# Recognizing a Small GTPase: A Minibinder Case Study on ARL3a

The target is ADP ribosylation factor like GTPase 3a, a member of the family of small GTP-binding proteins.

Target sequence: MIYVIDSSDRKTLEETSLELFELLEEEKLAAVPLLIFANKQDLATATPTSELVECLHLHTIRDRMWQLQACSAVTAQGLQDGMTWVCKNIKK

The starting design is an 89-residue helical minibinder.

Starting design: SPEFLRRIFIEIQRQFNKIPITYDFVEEGADDISEEDKRESRRILTSVYRELRRLYREVRNMSSVRAKRLVEMLEVAMQMTKIVMDMLQ

Every structure and every change in binding described here is computed, not observed at the bench.

The binder lays two of its helices, the first and the third, against the target. They meet a strand edge running from M1 to D6, a neighboring strand with F37 and N39, an acidic helix carrying E15, E19, E22 and E26, and a second helix from L79 to K91. In the model, the binder's first helix places F9 against target residues M1 and L23, and F16 against I2 and V86. On the third helix, the binder's R66 and R69 face the acidic helix, E72 pairs with K40, and M73, V76 and M80 cover the hydrophobic strands and L79. Each design below changes the working design, the best one so far, and replaces it only if it is predicted to bind better.

## 1. I10->V + Q13->I

Both mutations lie on the binder's first helix. I10 makes only marginal contact with target residue K28. Q13 rests on M1 and I2, and its side chain hydrogen-bonds to the backbone of I2.

This design is predicted to bind far worse, so the working design stays as it is. V10 has no lasting contact with the target, and I13 only grazes I2. Isoleucine cannot replace glutamine's hydrogen bond, which may contribute, but the two mutations came together and the contacts don't account for so large a drop.

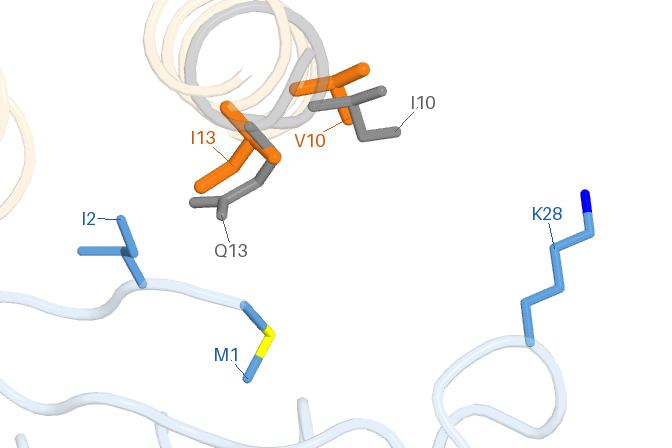
Close-up of Q13->I and I10->V beside target residues M1, I2 and K28, with the old side chains gray, the new ones orange and the target's residues blue. Throughout, dashed lines are the polar contacts of just the one model drawn; some don't hold up in repeat predictions, and the text doesn't count them.

## 2. M73->L + E75->W

These mutations are on the third helix. The binder's M73 lies against Y3 and V4 of the target's edge strand, while E75 sits at the rim, just within reach of A73.

Predicted affinity hardly moves, and the mutations are not kept. L73 still covers Y3 and V4 and adds I2, and W75 now rests on A73. Leucine and methionine are both hydrophobic and similar in size, which probably explains why the exchange is tolerated. The larger tryptophan brings no visible benefit at this edge.

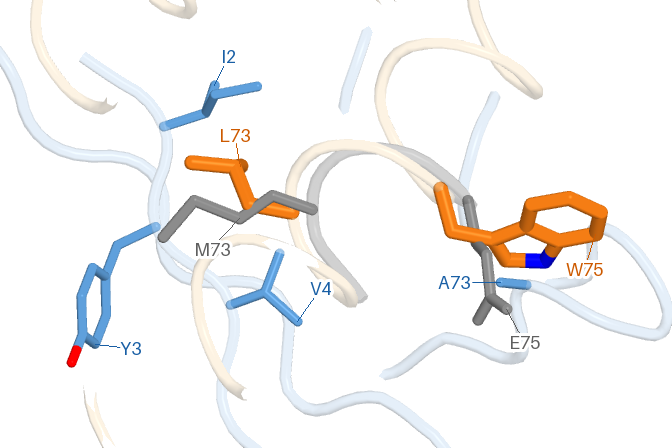
Close-up of M73->L and E75->W beside target residues I2, Y3, V4 and A73.

## 3. R6->Q + Q13->V

The binder's R6 forms a salt bridge with target residue E26, though it also lies near the like-charged K28. Q13 again starts with its contacts to M1 and I2 and its bond to the I2 backbone.

The change in predicted affinity is negligible, and the working design stands. Q6 makes only a light touch on L23, and V13 has no stable partner. Elsewhere, the binder's P20 and Y23 shift onto M83, which may compensate. Since Q13's hydrogen bond is lost here too, without a penalty, that loss alone cannot explain the first design.

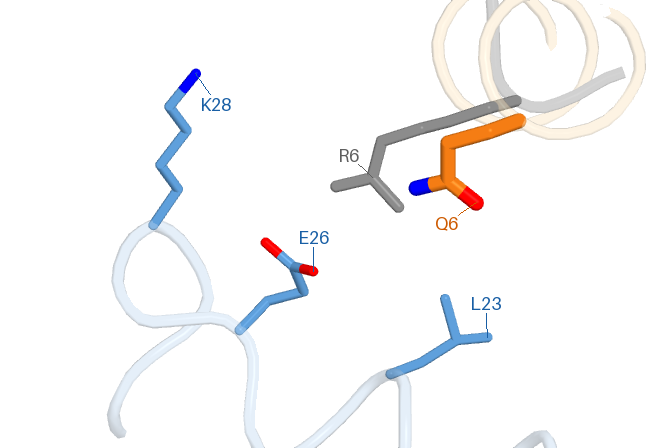
Close-up of R6->Q beside target residues L23, E26 and K28.

## 4. I21->V + R66->H + R69->K

I21, near the end of the binder's first helix, lies against M83. On the third helix, R66 pairs with the target's E19 and E22, and R69 combines a salt bridge to E19 with hydrogen bonds to Y3 and T16.

No clear difference in predicted binding results, so none of the three is carried forward. V21 and H66 keep only faint contacts, with C87 and E19 respectively. K69 holds on to T16 but gives up Y3 and the salt bridge. New contacts from the binder's P20 and Y23 to M83 may offset these losses; the model does not separate the three mutations.

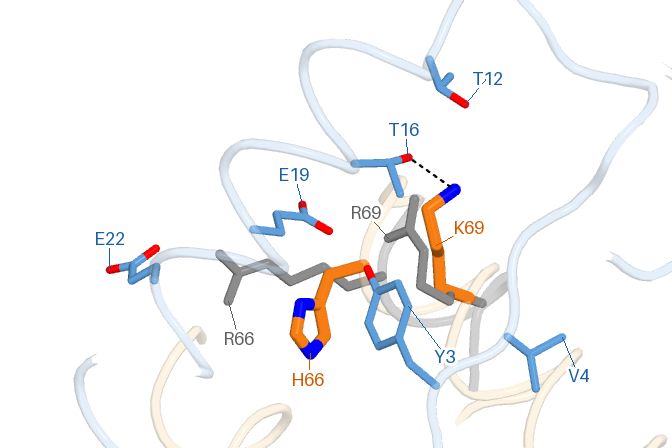
Close-up of R69->K and R66->H beside target residues Y3, V4, T12, T16, E19 and E22.

## 5. R66->Y + E72->Y

Two charged residues of the third helix become tyrosine. R66 is paired with E19 and E22 of the acidic helix. E72 leans on V4 and forms a salt bridge with K40, with the like-charged D6 close by.

The double mutant is expected to reduce affinity, and the working design is retained. Y66 finds no lasting partner on the target, while Y72 lies against V4 and D6. Tyrosine carries no charge, so the salt bridges at both positions disappear, a likely but unproven cause of the decline.

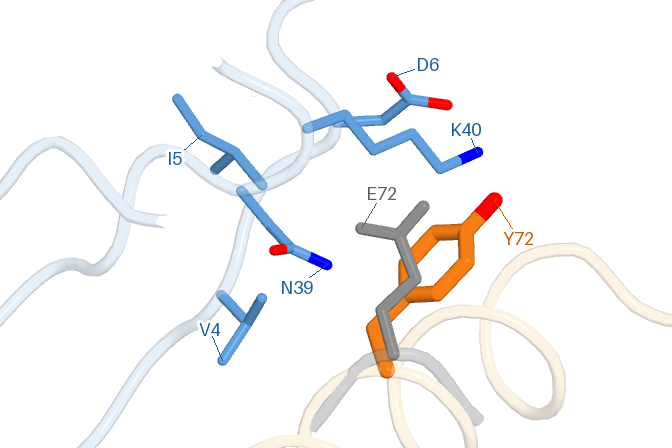
Close-up of E72->Y beside target residues V4, I5, D6, N39 and K40.

## 6. P2->R + V65->F

P2, near the start of the binder, has no steady contact with the target. V65, at the beginning of the third helix, only brushes E15.

This design is predicted to bind better and becomes the working design. F65 now spreads over T12, E15, T16 and E19, and the binder's R69 gains a hydrogen bond to the backbone of V4. R2 still has no stable partner in this model. The larger phenylalanine covering more of the target is the likelier source of the gain, though R2's share cannot be ruled out.

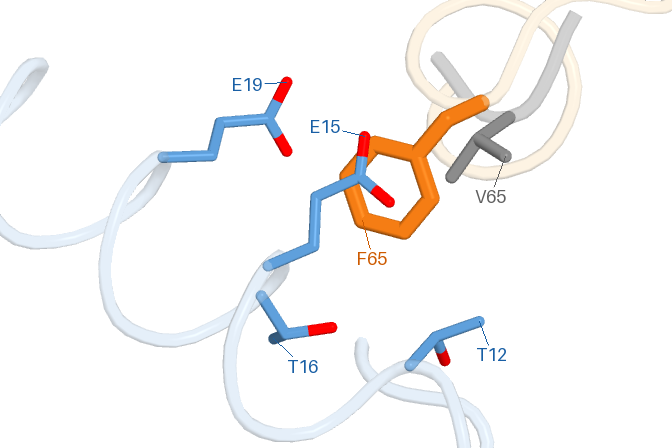
Close-up of V65->F beside target residues T12, E15, T16 and E19.

## 7. E75->K + Q79->E

Both positions are on the third helix, facing the target's loop around A73 and A76. E75 makes a marginal contact with A73, and Q79 rests on A76 and L79.

Predicted affinity stays about level, and the mutations are dropped. K75 is as peripheral as the glutamate was, and E79 keeps L79 but leaves A76. Reversing the charge at position 75 has little visible effect, plausibly because the contact is so slight.

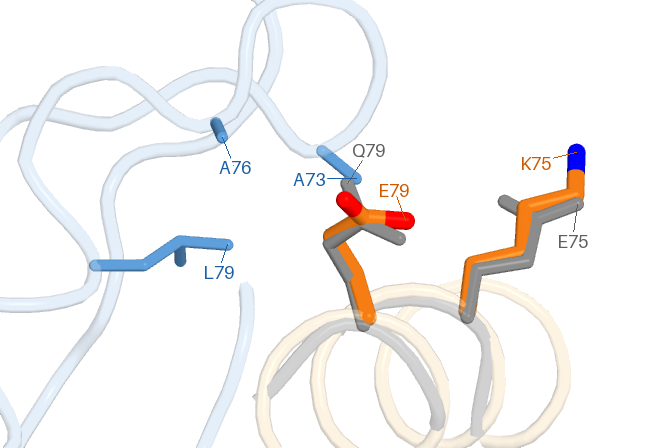
Close-up of Q79->E and E75->K beside target residues A73, A76 and L79.

## 8. I19->W + M73->G

On the first helix, I19 reaches the target's K91 through a backbone hydrogen bond. On the third, M73 covers Y3 and V4.

The pair is predicted to bind worse, leaving the working design in place. W19 settles on M83, but the bond to K91 is gone, and the binder's F16 and I21 lose contacts with V86 and M83. G73 keeps only a trace of contact with V4. Glycine has no side chain to cover the hydrophobic strand, which probably hurts, although the tryptophan may share the blame.

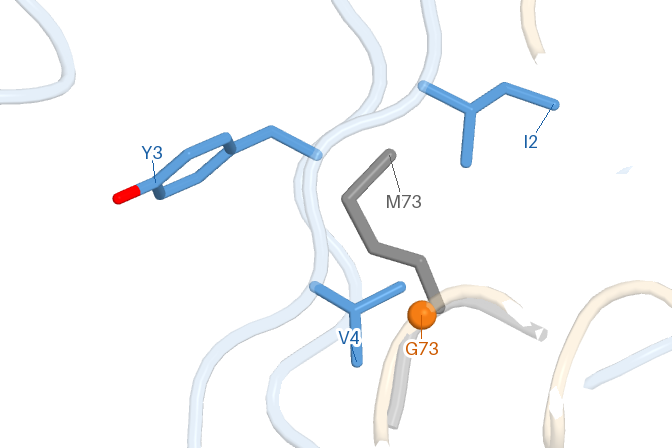
Close-up of M73->G beside target residues I2, Y3 and V4.

## 9. R69->Q + E72->W

In the working design, the binder's R69 lies on Y3 and hydrogen-bonds to T16 and to the backbone of V4. E72, one turn further along, touches V4 and pairs with K40 while sitting near D6.

Predicted affinity decreases, and neither mutation is adopted. Q69 retains a single hydrogen bond, to Y3. W72 gains broad contact with V4, I5 and D6 but cannot form the salt bridge to K40. The shorter, neutral glutamine and the loss of charge at position 72 are both plausible causes.

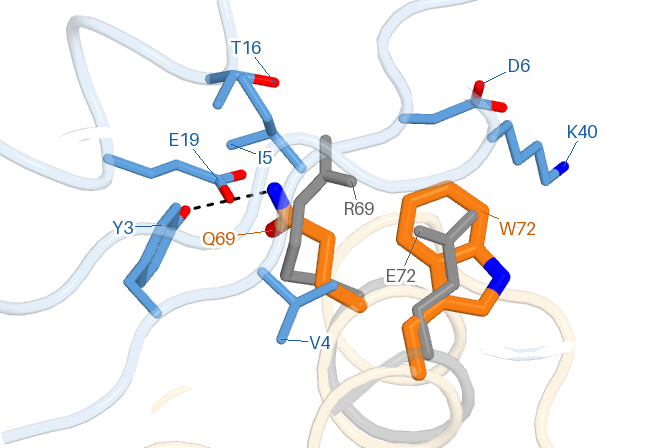
Close-up of R69->Q and E72->W beside target residues Y3, V4, I5, D6, T16, E19 and K40.

## 10. P20->A + R66->L

P20, on the first helix, has no steady contact with the target. R66 still forms its salt bridges with E19 and E22.

The result is a predicted improvement, and this becomes the new working design. A20 comes lightly against V86 and C87. L66 rests on E19, and its backbone hydrogen-bonds to the same residue. The binder's Y23 now reaches Q80, M83 and T84, although F16, I19 and I21 each lose a contact. The salt bridges at position 66 are evidently not essential in this setting; whether P20->A or R66->L brings the gain remains open.

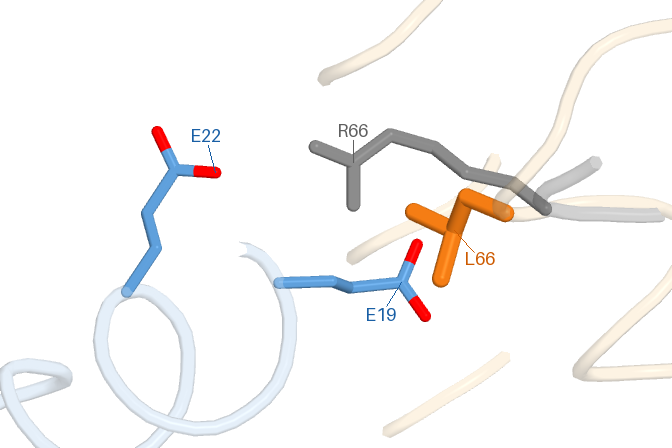
Close-up of R66->L beside target residues E19 and E22.

## 11. F9->L + L66->I

The binder's F9 is buried among the target's M1, L23 and L29. L66 is the newly adopted residue on E19.

Neither a gain nor a loss stands out in predicted affinity, so the working design is unchanged. L9 keeps L23 but leaves M1 and L29, and I66 makes only weak contact with E19. In return, the binder's R69, M73 and Q79 pick up contacts with I5, Y3 and A76. Leucine is smaller than phenylalanine but still hydrophobic, which may be why the site accepts it.

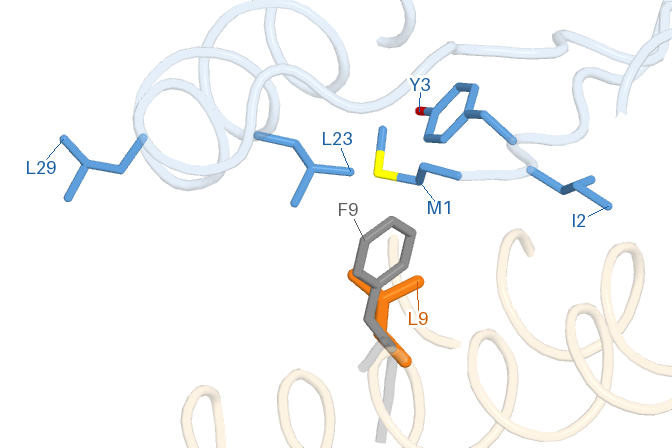
Close-up of F9->L beside target residues M1, I2, Y3, L23 and L29.

## 12. M73->L + M80->Q

Both methionines face hydrophobic surface from the third helix: M73 touches V4, and M80 is enclosed by F37, L79 and M83.

Together the mutations are expected to reduce affinity, and they are discarded. L73 covers I2, Y3 and V4. Q80 keeps all three of its neighbors and even adds a hydrogen bond to the backbone of L79. A likely reason for the decline is that a polar side chain is costly among such hydrophobic residues, though the binder's R69 also loses its salt bridge with E19.

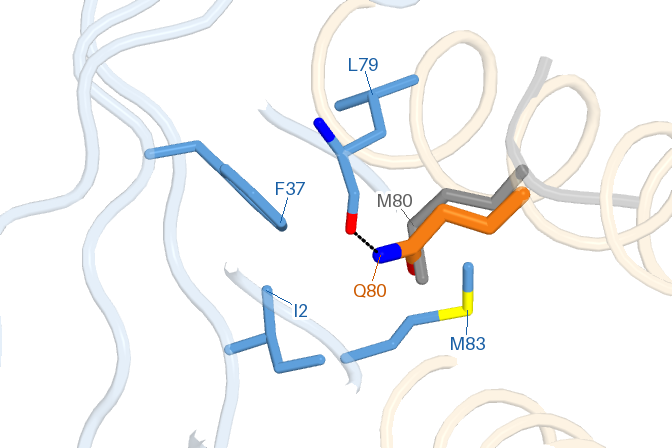
Close-up of M80->Q beside target residues I2, F37, L79 and M83.

## 13. Y23->N + M73->L

Y23, on the first helix, lies across Q80, M83 and T84 and hydrogen-bonds to T84. M73 is at its usual place on V4.

This combination is predicted to bind worse, and the working design holds. N23 touches M83 and hydrogen-bonds to Q80, while L73 again spans I2, Y3 and V4. Asparagine is smaller than tyrosine and lacks its aromatic ring, so weaker coverage of the target's helix is a reasonable suspect.

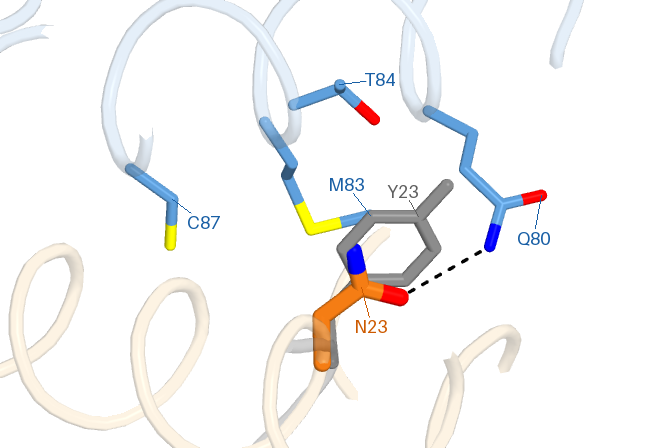
Close-up of Y23->N beside target residues Q80, M83, T84 and C87.

## 14. E28->Y + E72->S

Two glutamates are replaced. E28, on the first helix, forms a salt bridge with the target's K91. E72, on the third, sits uncomfortably near D6, which carries the same charge.

Predicted binding is roughly unchanged, and the mutations are set aside. Y28 has only a slight contact with T84, and S72 a slight one with V4. Losing an attraction at K91 while relieving a repulsion at D6 could plausibly balance out.

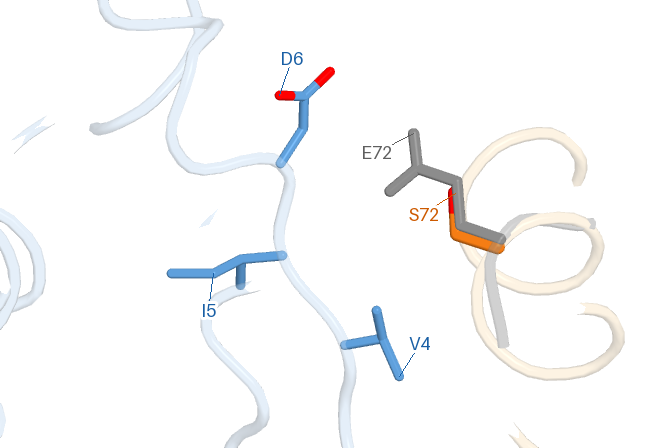
Close-up of E72->S beside target residues V4, I5 and D6.

## 15. F9->I + D24->Y

F9 again starts among M1, L23 and L29. D24, also on the first helix, touches C87 and forms a salt bridge with K91.

The design is predicted to bind worse than the working design, which is kept. I9 contacts only L23. Y24 stays on C87 and K91 and hydrogen-bonds to K91, but without a negative charge. Because L9 also kept only L23 at no evident cost, the lost contacts at position 9 are not a full explanation; losing the charge attraction at K91 may matter as well.

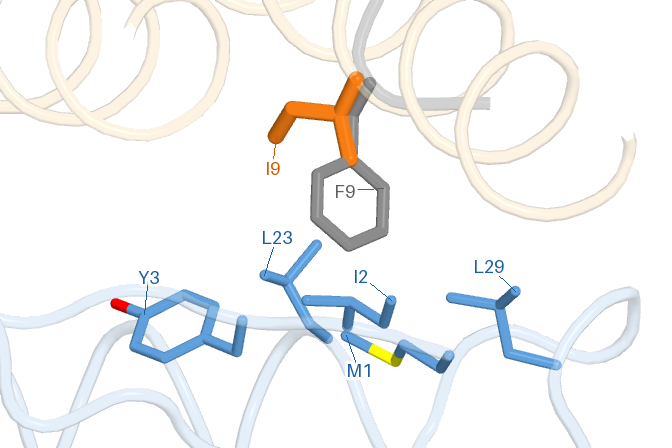
Close-up of F9->I beside target residues M1, I2, Y3, L23 and L29.

## 16. Y23->F + N61->H

Y23 lies on Q80, M83 and T84, with its hydrogen bond to T84. N61 is in a loop of the binder, with no steady contact to the target.

Predicted affinity is practically the same, and the working design remains. F23 keeps all three neighbors and loses only the hydrogen bond; H61 is as detached as N61 was. The aromatic ring, retained here, probably matters more than the hydroxyl group.

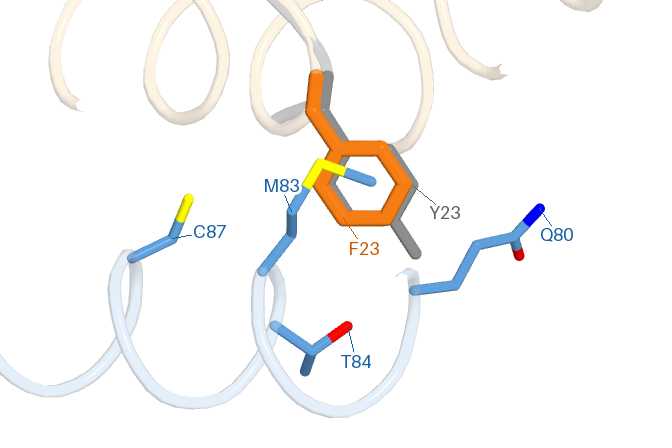
Close-up of Y23->F beside target residues Q80, M83, T84 and C87.

## 17. F9->S + E72->H

F9 fills its hydrophobic site at M1, L23 and L29, and E72 lies close to the like-charged D6.

Affinity is predicted to fall, and neither mutation is retained. S9 has no lasting contact with the target, and H72 only skims V4, D6 and K40. The binder's L66 also comes away from E19. Serine is too small and too polar to replace phenylalanine on a hydrophobic patch, a probable cause, although H72 may contribute.

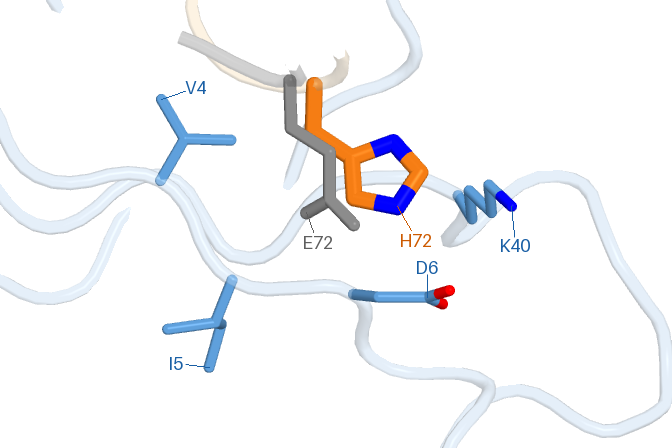
Close-up of E72->H beside target residues V4, I5, D6 and K40.

## 18. Y23->F + M73->H + M80->L

Three contact residues change at once. Y23 covers Q80, M83 and T84 and hydrogen-bonds to T84; M73 touches V4; M80 sits among F37, L79 and M83.

This design is predicted to bind better and becomes the working design. F23 rests on M83 and C87. H73 touches Y3 and V4 and hydrogen-bonds to the V4 backbone, while L80 keeps all of M80's neighbors. Y23->F made little difference in its earlier pairing, so the gain more likely involves H73, L80 or the combination. Histidine's ability to hydrogen-bond beside the strand is one plausible contributor.

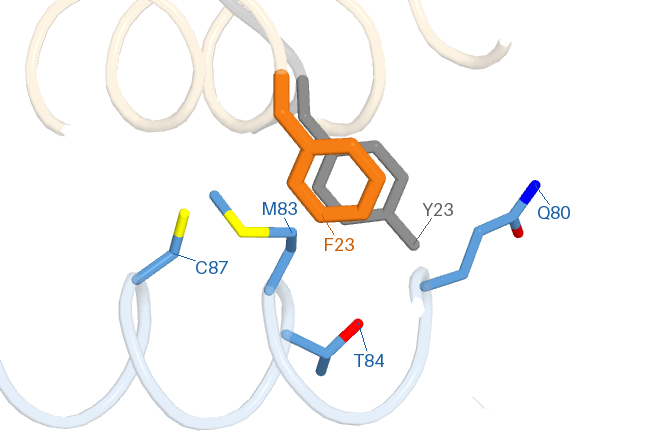
Close-up of Y23->F beside target residues Q80, M83, T84 and C87.

## The final design

The last design is the overall best, and it is predicted to bind far better than the starting design. It carries P2->R, P20->A, Y23->F, V65->F, R66->L, M73->H and M80->L.

Final design: SREFLRRIFIEIQRQFNKIAITFDFVEEGADDISEEDKRESRRILTSVYRELRRLYREVRNMSSFLAKRLVEHLEVAMQLTKIVMDMLQ

In its modelled complex, the binder's R2 now forms a salt bridge with E22, R6 pairs with E26, and D24 and E28 both pair with K91.

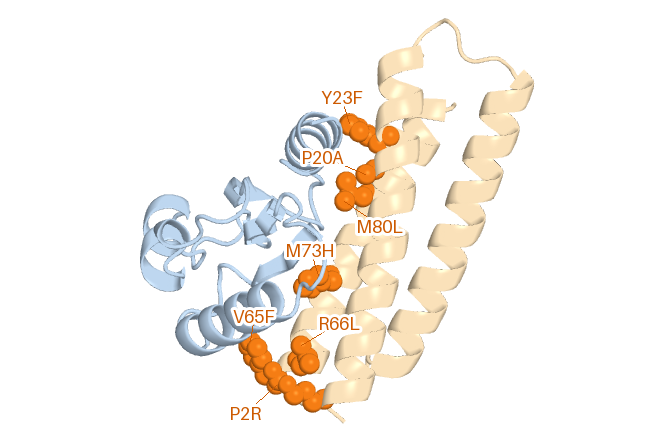
The whole final complex, with the target pale blue, the binder pale orange and the side chains that differ from the starting design shown as orange spheres.

## What this target wants from a binder

The predictions favor a hydrophobic core framed by charges. At position 9, near M1 and L23, they favor a sizeable hydrophobic side chain: phenylalanine is kept, leucine is tolerated, and isoleucine and serine appear only in weaker designs, each with a second mutation. Position 80, facing F37, L79 and M83, seems to suit leucine or methionine better than polar glutamine. Position 23 favors an aromatic ring, with or without a hydroxyl.

Position 65 favors phenylalanine, which spreads over the acidic helix. Next to it, position 66 does not need its original arginine: leucine belongs to an improved design, whereas tyrosine accompanies a decline. Position 73, on the edge strand, accepts methionine or leucine and does well with histidine in the final combination, while glycine leaves the strand poorly covered.

Charge still matters around this core. Arginine at position 69 serves Y3, T16 and the V4 backbone, and the one design with glutamine there is predicted to be weaker. Acidic residues at 24 and 28 match K91, though the one at 28 seems dispensable. At position 72, between D6 and K40, glutamate remains the safest choice; serine is tolerated, but tyrosine, tryptophan and histidine all occur in weaker designs.

What to avoid, then, is a polar side chain in the hydrophobic core, a bulky aromatic at position 72, and the I10->V and Q13->I pair. Most of these mutations were tried in combination, so each lesson is a guide to the next design rather than a settled rule.